# Reshaping a minibinder for translation initiation factor 5A

The starting design is a 63-residue minibinder that lays three strands and a loop against a mostly strand-built surface of its target, archaeal translation initiation factor 5A. Every structure and every verdict on binding here comes from computation, not measurement.

Target sequence: MSKKVVEVKSLKVGKYVIIDDEPSKIMNISTSSPGKHGSAKARIEAIGIFDNQKRSIVKPVDAKIEIPIIDKRTAQVLAIMGDDVQLMDLETYETFETPIPEDLKDKIAEGSEVEYITTMGKNKLMRVK

Starting design: MSLEEIMRETELVASGRKRLLVIPSPHSEAEKLAEEIRRRFPSVRVLRFEMKGFTVLVVLKKQ

The two are predicted to dock like this:
Amino acid sequence: MSKKVVEVKSLKVGKYVIIDDEPSKIMNISTSSPGKHGSAKARIEAIGIFDNQKRSIVKPVDAKIEIPIIDKRTAQVLAIMGDDVQLMDLETYETFETPIPEDLKDKIAEGSEVEYITTMGKNKLMRVK
Amino acid sequence: MSLEEIMRETELVASGRKRLLVIPSPHSEAEKLAEEIRRRFPSVRVLRFEMKGFTVLVVLKKQ
């Protein structure tokens, strides 16, 4: 499985959570104070890693929630092919093709080392090193 | 890959039937192989990337 369960109170902005079966980066966490006898609640706002859609969820801070297992990896750019790039993972030497994010198009070149993440069977190019 | 397979796959790149070819090669053989590919298929370009234990050649059709 490419998921694990943690307590909501352990989540931090900039980390990842699964909402509606989509791995999402946490952009904001706001916590409400309970009344005298209630539990604090957290509102988690996140953006999907692959679809860029906003998502939110409200849960008690002691509740459980799924997070994706994220593997951060390094690759070499072998070729730039229009809006896509051919990468080779520097540890496994597996090659694959992935879209170039718009914010990286001016930075990426053949021979660049890049960081990408792999999670839940998908890859996302994250930055040029 | 045998040399014969490499040349057949390179022809597919040269003709536009294949977008690229990735060839892992021993360091000692890589530049000679790259030169042979360039000689036989002047319409392709060959990029070279050195890894720890081997070289990767990437064959693309020239722009």

The binder's V22, F49 and V58 gather around the target's L78, and its L60 rests on the target's A79. Binder residues M51, F54 and V56 cover the target's M88 and Y93. From the loop, the binder's R19 and L20 both touch the target's M81. Two salt bridges join binder R19 to target E97 and binder R45 to target E110.

Each variant swaps binder residues in the reference, the best design so far, and is compared with it. The starting design is the first reference.

## 1. F49→L and F54→M

Swapping F49→L and F54→M brings a large predicted loss. In the reference, these strand residues lie against the target's L78 and Y93, respectively. The variant cannot be placed reliably, so its contacts are unknown. Both replacements are hydrophobic, which suggests that ring shape or size matters at one position or both.

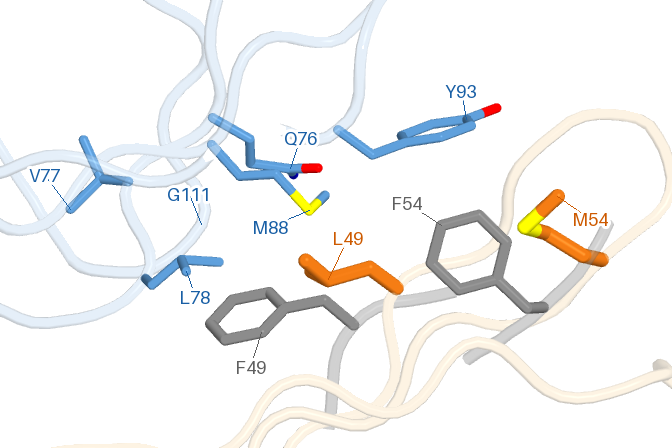
F49→L and F54→M near the target's L78, M88 and Y93, with old side chains gray, new ones orange and target residues blue. Each close-up shows one of several predicted models, with close polar atoms joined by dashes; the text goes by what most predictions agree on, which may be fewer bonds.

## 2. R45→H and F54→L

With R45→H and F54→L, predicted affinity falls steeply, and no dependable binding arrangement emerges. Histidine is shorter than arginine and mostly neutral, making it a poor salt-bridge partner for the target's E110. Leucine offers the target's Y93 no aromatic face. Either change could be responsible.

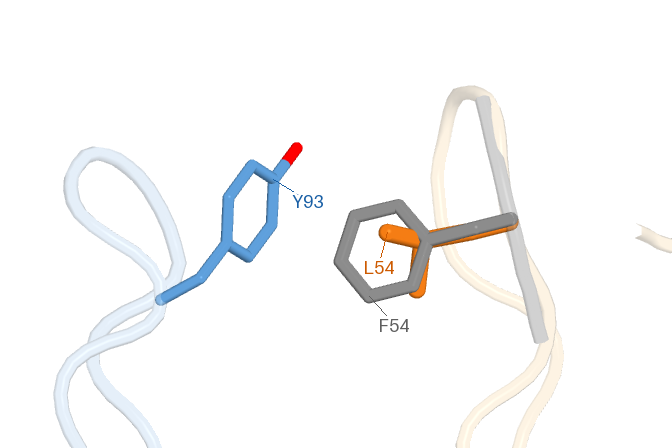
F54→L beside the target's Y93, with the variant laid onto the reference pose.

## 3. L20→Y, R45→F and F54→L

The variant carrying L20→Y, R45→F and F54→L ranks far worse. It puts a bulky ring where the binder's loop met the target's M81 and Q86, removes the charge facing the target's E110, and again takes away the ring facing the target's Y93. Its position on the target is too uncertain to show which change matters.

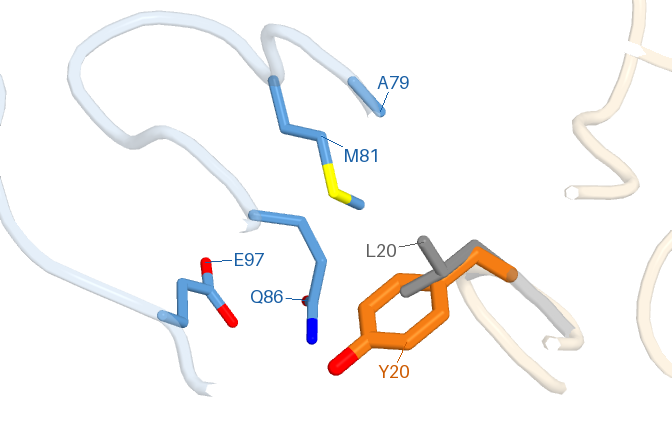
L20→Y near the target's M81 and Q86, with the variant overlaid on the reference pose.

## 4. S15→E and M51→F

Together, S15→E and M51→F are predicted to improve binding. Position 15, on the binder's first helix, makes no lasting target contact before or after. On the second strand, M51 touched the target's M88 and Y93, whereas F51 meets the target's Q76, M88 and L90.

A broad, rigid ring plausibly covers this largely hydrophobic patch better than flexible methionine, although the two swaps are not tested separately. Both enter the new reference.

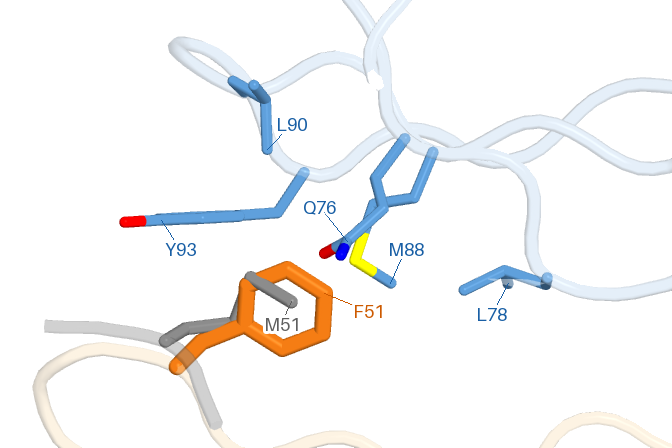
M51→F among the target's Q76, M88, L90 and Y93.

## 5. L20→A and V58→I

The predicted effect of L20→A with V58→I is strongly negative. Alanine removes most of the side chain that reached the target's M81 and Q86, while isoleucine adds bulk against the target's L78. A gap or crowding could explain the result, but there is no trustworthy pose to check.

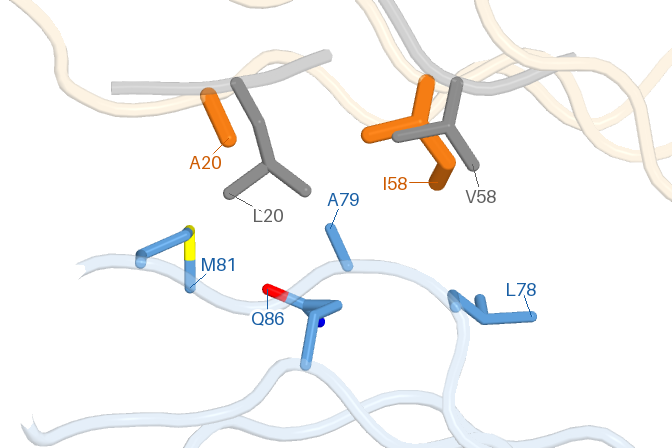
L20→A and V58→I near the target's L78, A79, M81 and Q86.

## 6. L20→F, V22→M and F49→L

Combining L20→F, V22→M and F49→L is predicted to impair binding severely. Two side chains around the target's L78 change shape, and the one against the target's M81 grows. The binder no longer finds a convincing placement. Since all three residues stay nonpolar, this surface seems to need a particular fit as well as hydrophobicity.

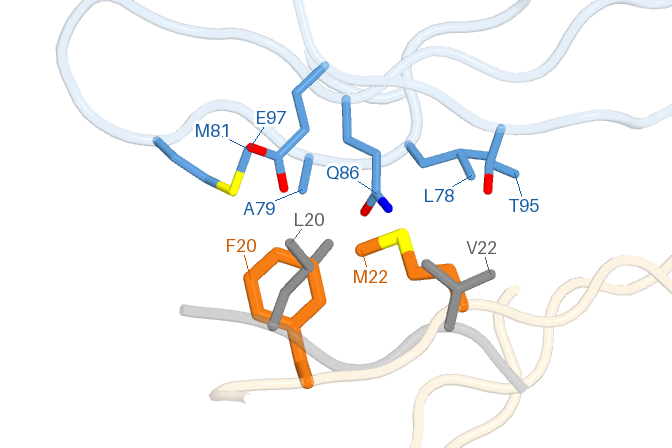
V22→M and L20→F near the target's L78, M81, Q86 and T95.

## 7. R19→N, F49→M and L60→Y

R19→N, F49→M and L60→Y produce a large predicted loss. In the current reference, the binder's R19 hydrogen-bonds to the backbone of target M81 and forms salt bridges with target D84 and E97. Short, neutral asparagine cannot supply that whole network. The other swaps alter the side chains facing the target's L78 and A79, and with the pose unresolved, none can be singled out.

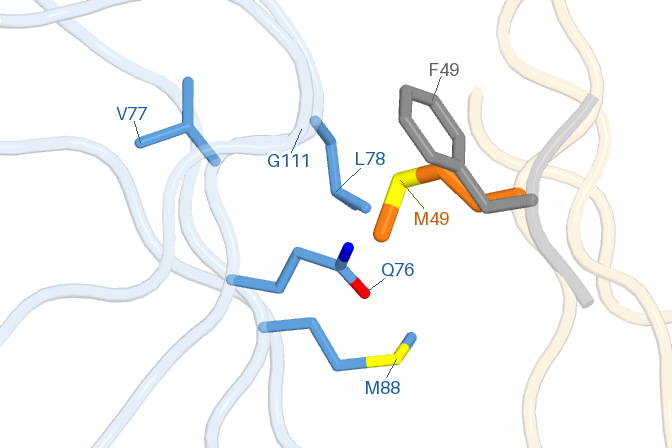
F49→M near the target's Q76, L78 and G111, with the variant laid onto the reference pose.

## 8. V58→A

On its own, V58→A ranks worse. Valine on the binder's third strand sits against the target's L78, which alanine only grazes. Contacts appear elsewhere, between binder L20 and target A79, binder L47 and target E110, and binder F49 and target Q76. They apparently fail to make up for valine's two missing methyl groups.

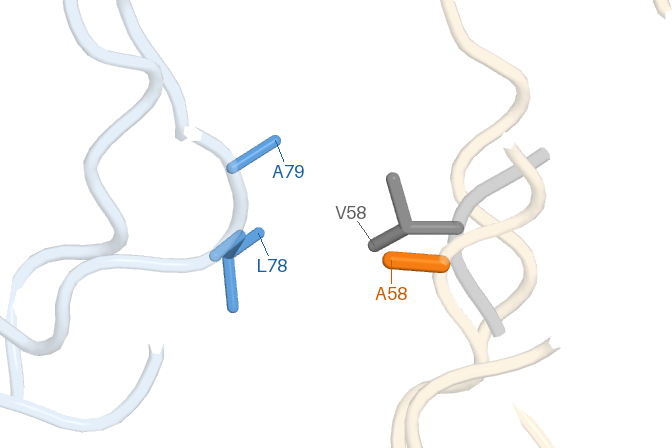
V58→A beside the target's L78 and A79.

## 9. E11→R

E11→R leaves predicted binding about the same. Neither side chain at this helix position keeps contact with the target, which probably explains why even a charge reversal matters so little. The reference retains E11.

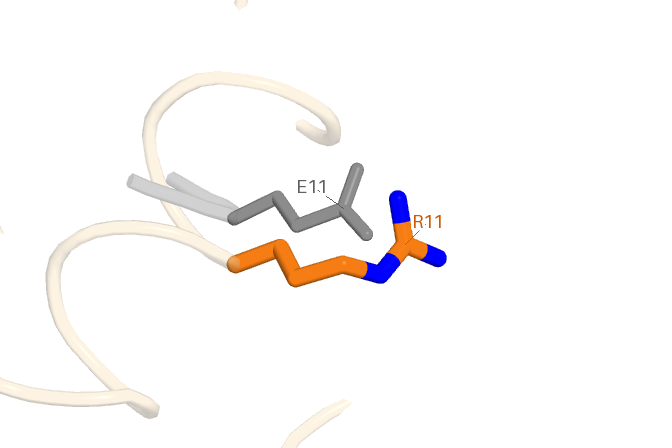
E11→R, with no target residue close enough to be drawn.

## 10. R19→M, L47→V and F51→Y

Predicted affinity falls sharply with R19→M, L47→V and F51→Y. The binder adopts a different pose. Its M19 lies against the target's G111, V47 meets the target's L78, and Y51 sits on the target's M81, away from the patch that F51 covered.

Losing arginine's salt bridges to the target's D84 and E97 may free the binder to shift, though no variant isolates that swap. The result says little about how tyrosine would behave in the original pose.

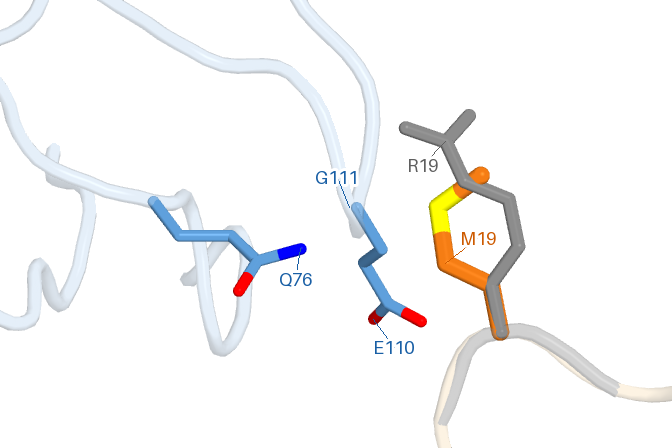
R19→M near the target's Q76, E110 and G111, with the old binder laid onto the new pose.

## 11. L20→V

The single swap L20→V gives a predicted gain and is carried forward. Valine keeps the loop's contact with the target's M81 but gives up the one with the target's Q86. Elsewhere, the binder's L47 settles against the target's E110.

A compact, branched side chain may let the binder seat more comfortably, although the contacts alone do not clearly explain the gain.

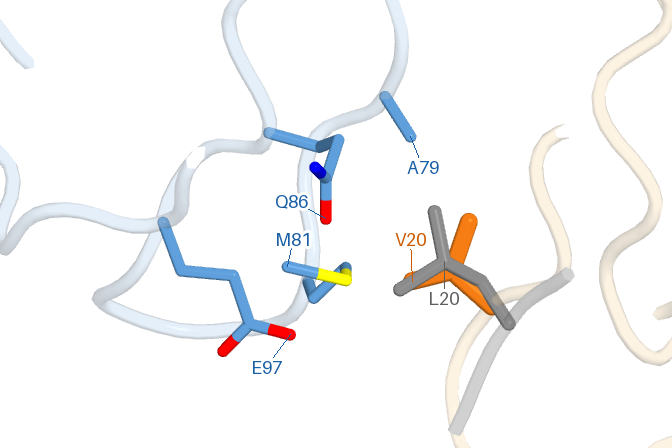
L20→V near the target's A79, M81, Q86 and E97.

## 12. S43→A, L47→S and F51→Y

The predicted effect of S43→A, L47→S and F51→Y is positive, and all three join the reference. Binder loop position 43 has no persistent target contact in either form, and S47 only brushes the target's E110, where leucine had rested.

In the outgoing reference, F51 touched the target's M88, L90 and Y93. Y51 stays against the target's M88 and Y93 and adds a hydrogen bond to the target's Q76, which the binder's F49 now touches too. Tyrosine suits a hydrophobic patch with a polar rim, making it a likely contributor, but its companion swaps may also help. Unlike variant 10, this one retains the binder's R19.

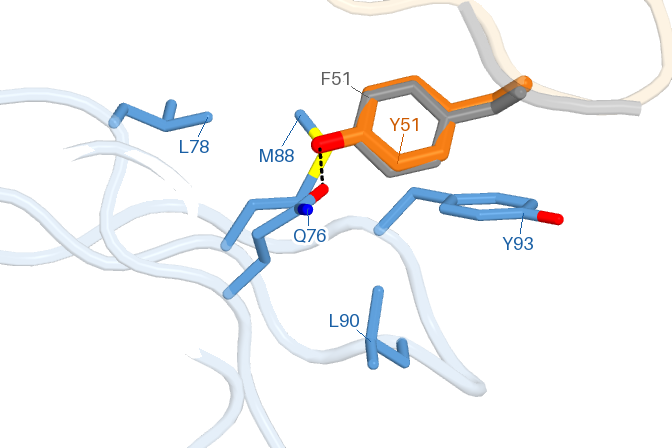
F51→Y among the target's Q76, M88, L90 and Y93.

## 13. V20→N, K52→H and F54→Y

With V20→N, K52→H and F54→Y, the design ranks far worse and has no well-defined pose. Asparagine puts a polar amide where valine met the target's hydrophobic M81. The other swaps lie by the target's Y93, which the binder's K52 skimmed and F54 pressed against. A polarity mismatch is plausible, but the three effects cannot be separated.

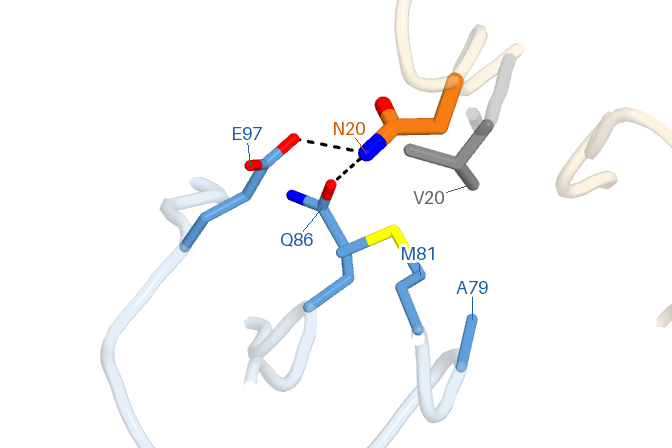
V20→N near the target's A79, M81 and Q86.

## 14. R45→N and F54→L

R45→N and F54→L are predicted to impair binding greatly. N45 loses the salt bridge to the target's E110. L54 still touches the target's Y93 and also reaches its M88, while binder L60 picks up target M81. However, the binder's Y51 loses both its hydrogen bond to target Q76 and its contact with target M88, and binder F49 also leaves target Q76.

Swaps can thus disturb contacts made by unchanged residues. As in variants 2 and 3, positions 45 and 54 change together, so their shares remain unknown.

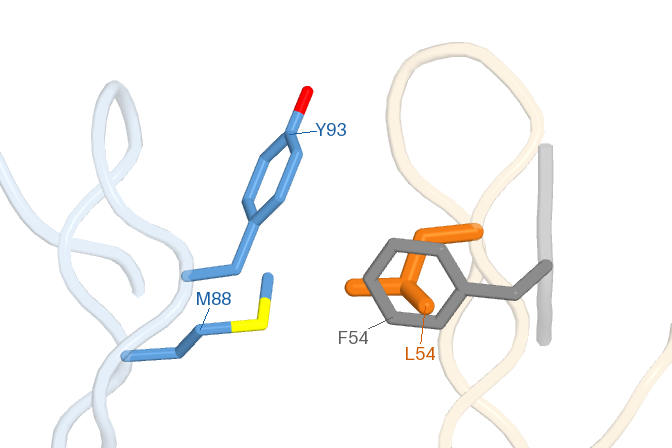
F54→L beside the target's M88 and Y93.

## 15. S47→A

The predicted effect of S47→A is roughly neutral, so S47 stays. Both small side chains scarcely reach the target's E110, suggesting that serine's hydroxyl contributes little. A new contact between the binder's F49 and the target's G111 brings no evident benefit.

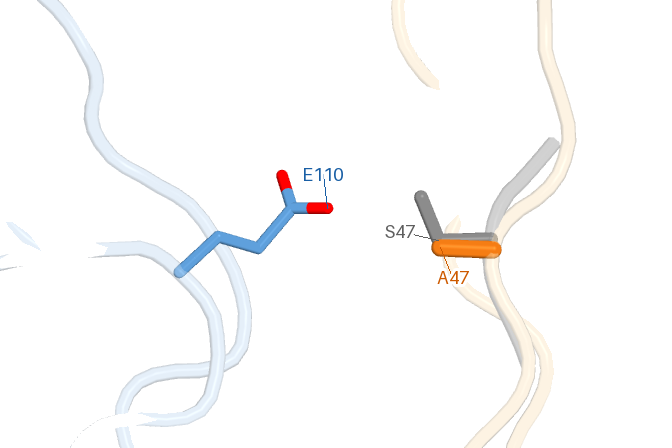
S47→A beside the target's E110.

## 16. Y51→R

Predicted affinity falls with Y51→R. Like tyrosine, arginine hydrogen-bonds to the target's Q76 and lies against its M88 and Y93, so the contacts do not explain the difference. A flexible, charged chain may cost more to hold in place and shield from water than a neutral ring.

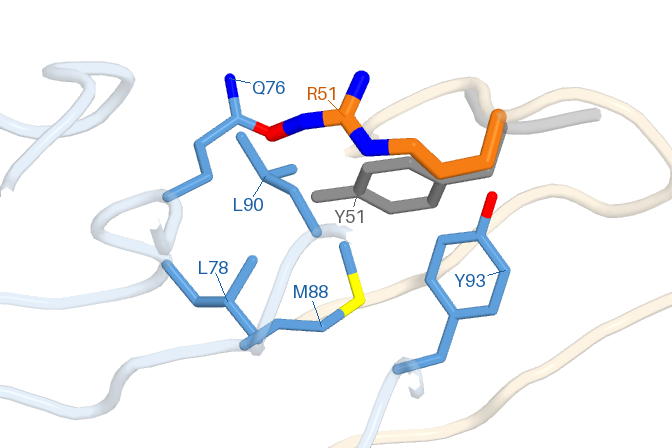
Y51→R among the target's Q76, M88 and Y93.

## 17. V22→I, S25→I and Y51→L

A predicted loss follows V22→I, S25→I and Y51→L. On the binder's first strand, I22 keeps the target's L78 and Q86 and adds its T95, while position 25 still has no stable target contact. Binder L60 also gains target M81. L51 remains on the target's M88 and Y93 but cannot hydrogen-bond to its Q76, which may outweigh the added packing.

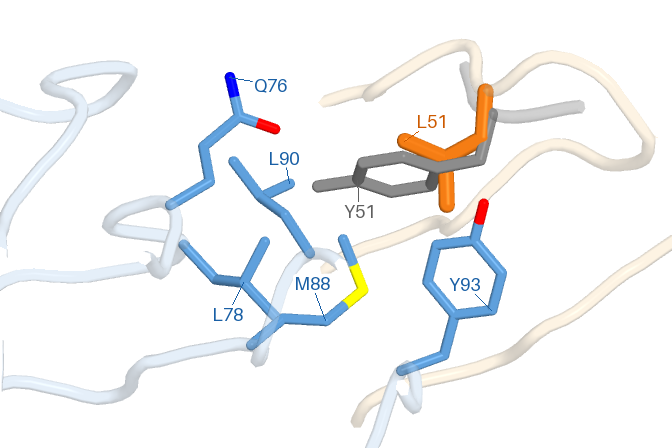
Y51→L near the target's Q76, M88 and Y93.

## 18. V22→A, R45→V and F49→A

V22→A, R45→V and F49→A have a strongly negative predicted effect. The alanines strip away much of the cover around the target's L78, and valine cannot form a salt bridge with the target's E110. No credible pose remains, probably because hydrophobic and charged contacts are removed together.

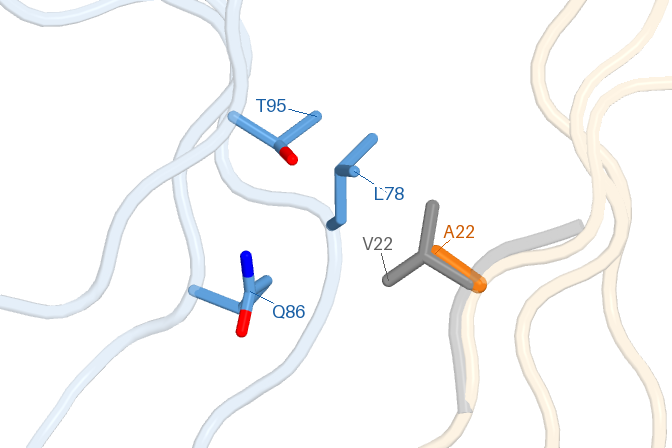
V22→A near the target's L78, Q86 and T95, with the variant overlaid on the reference pose.

## 19. Y51→L

Made alone, Y51→L ranks worse. Leucine preserves contact with the target's M88 and Y93, but the hydrogen bond to the target's Q76 disappears, as does binder F49's contact with that glutamine. This swap could therefore account for the loss in variant 17. Taken with the arginine result, it suggests that tyrosine's value lies in offering a ring and a hydrogen bond together.

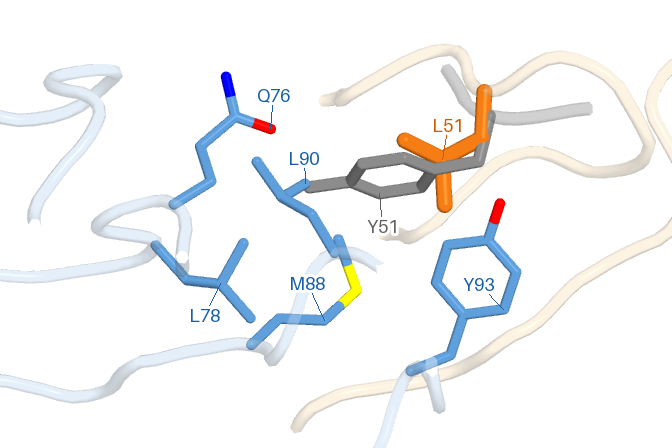
Y51→L among the target's Q76, L78, M88 and Y93.

## The final design

Variant 12 is the best overall and ranks far better than the start, with a confidently predicted interface. It carries S15→E, L20→V, S43→A, L47→S and M51→Y, the last by way of phenylalanine.

Final sequence: MSLEEIMRETELVAEGRKRVLVIPSPHSEAEKLAEEIRRRFPAVRVSRFEYKGFTVLVVLKKQ

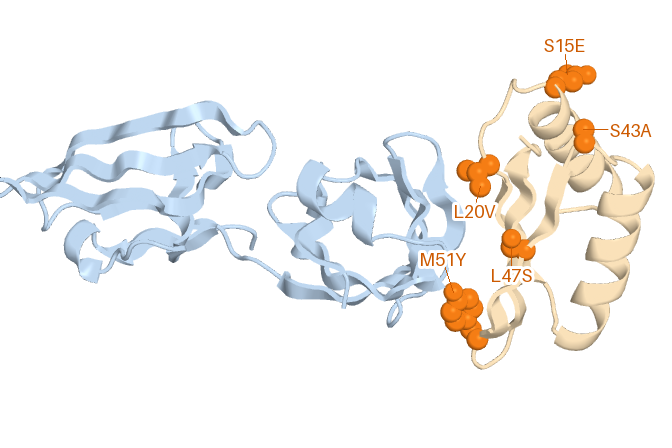
The final complex, with the target pale blue, the binder pale orange and side chains that differ from the start as orange spheres.

## What this target wants from a binder

The predictions favor a closely fitted hydrophobic center with polar contacts around it. Single swaps give the clearest evidence. At binder position 51, tyrosine outranks leucine and arginine, covering the target's M88 and Y93 while hydrogen-bonding to its Q76. At position 20, valine is preferred to leucine against the target's M81. At position 58, valine is preferred to alanine against the target's L78.

Combined swaps, whose evidence is less direct, support keeping the binder's F49 against target Q76 and L78, and its F54 against target Y93. They also support two binder arginines, R19 for the target's D84, E97 and M81 backbone, and R45 for the target's E110. The binder's aliphatic V22, V56 and L60 complete the surface over the target's L78, M88 and A79, respectively, though none is varied alone.

Binder positions 11 and 47 tolerate the single swaps tried there. Across the main interface, the predictions argue against removing the rings or the arginine charges, thinning the cover on the target's L78, or assuming that an added contact means tighter binding.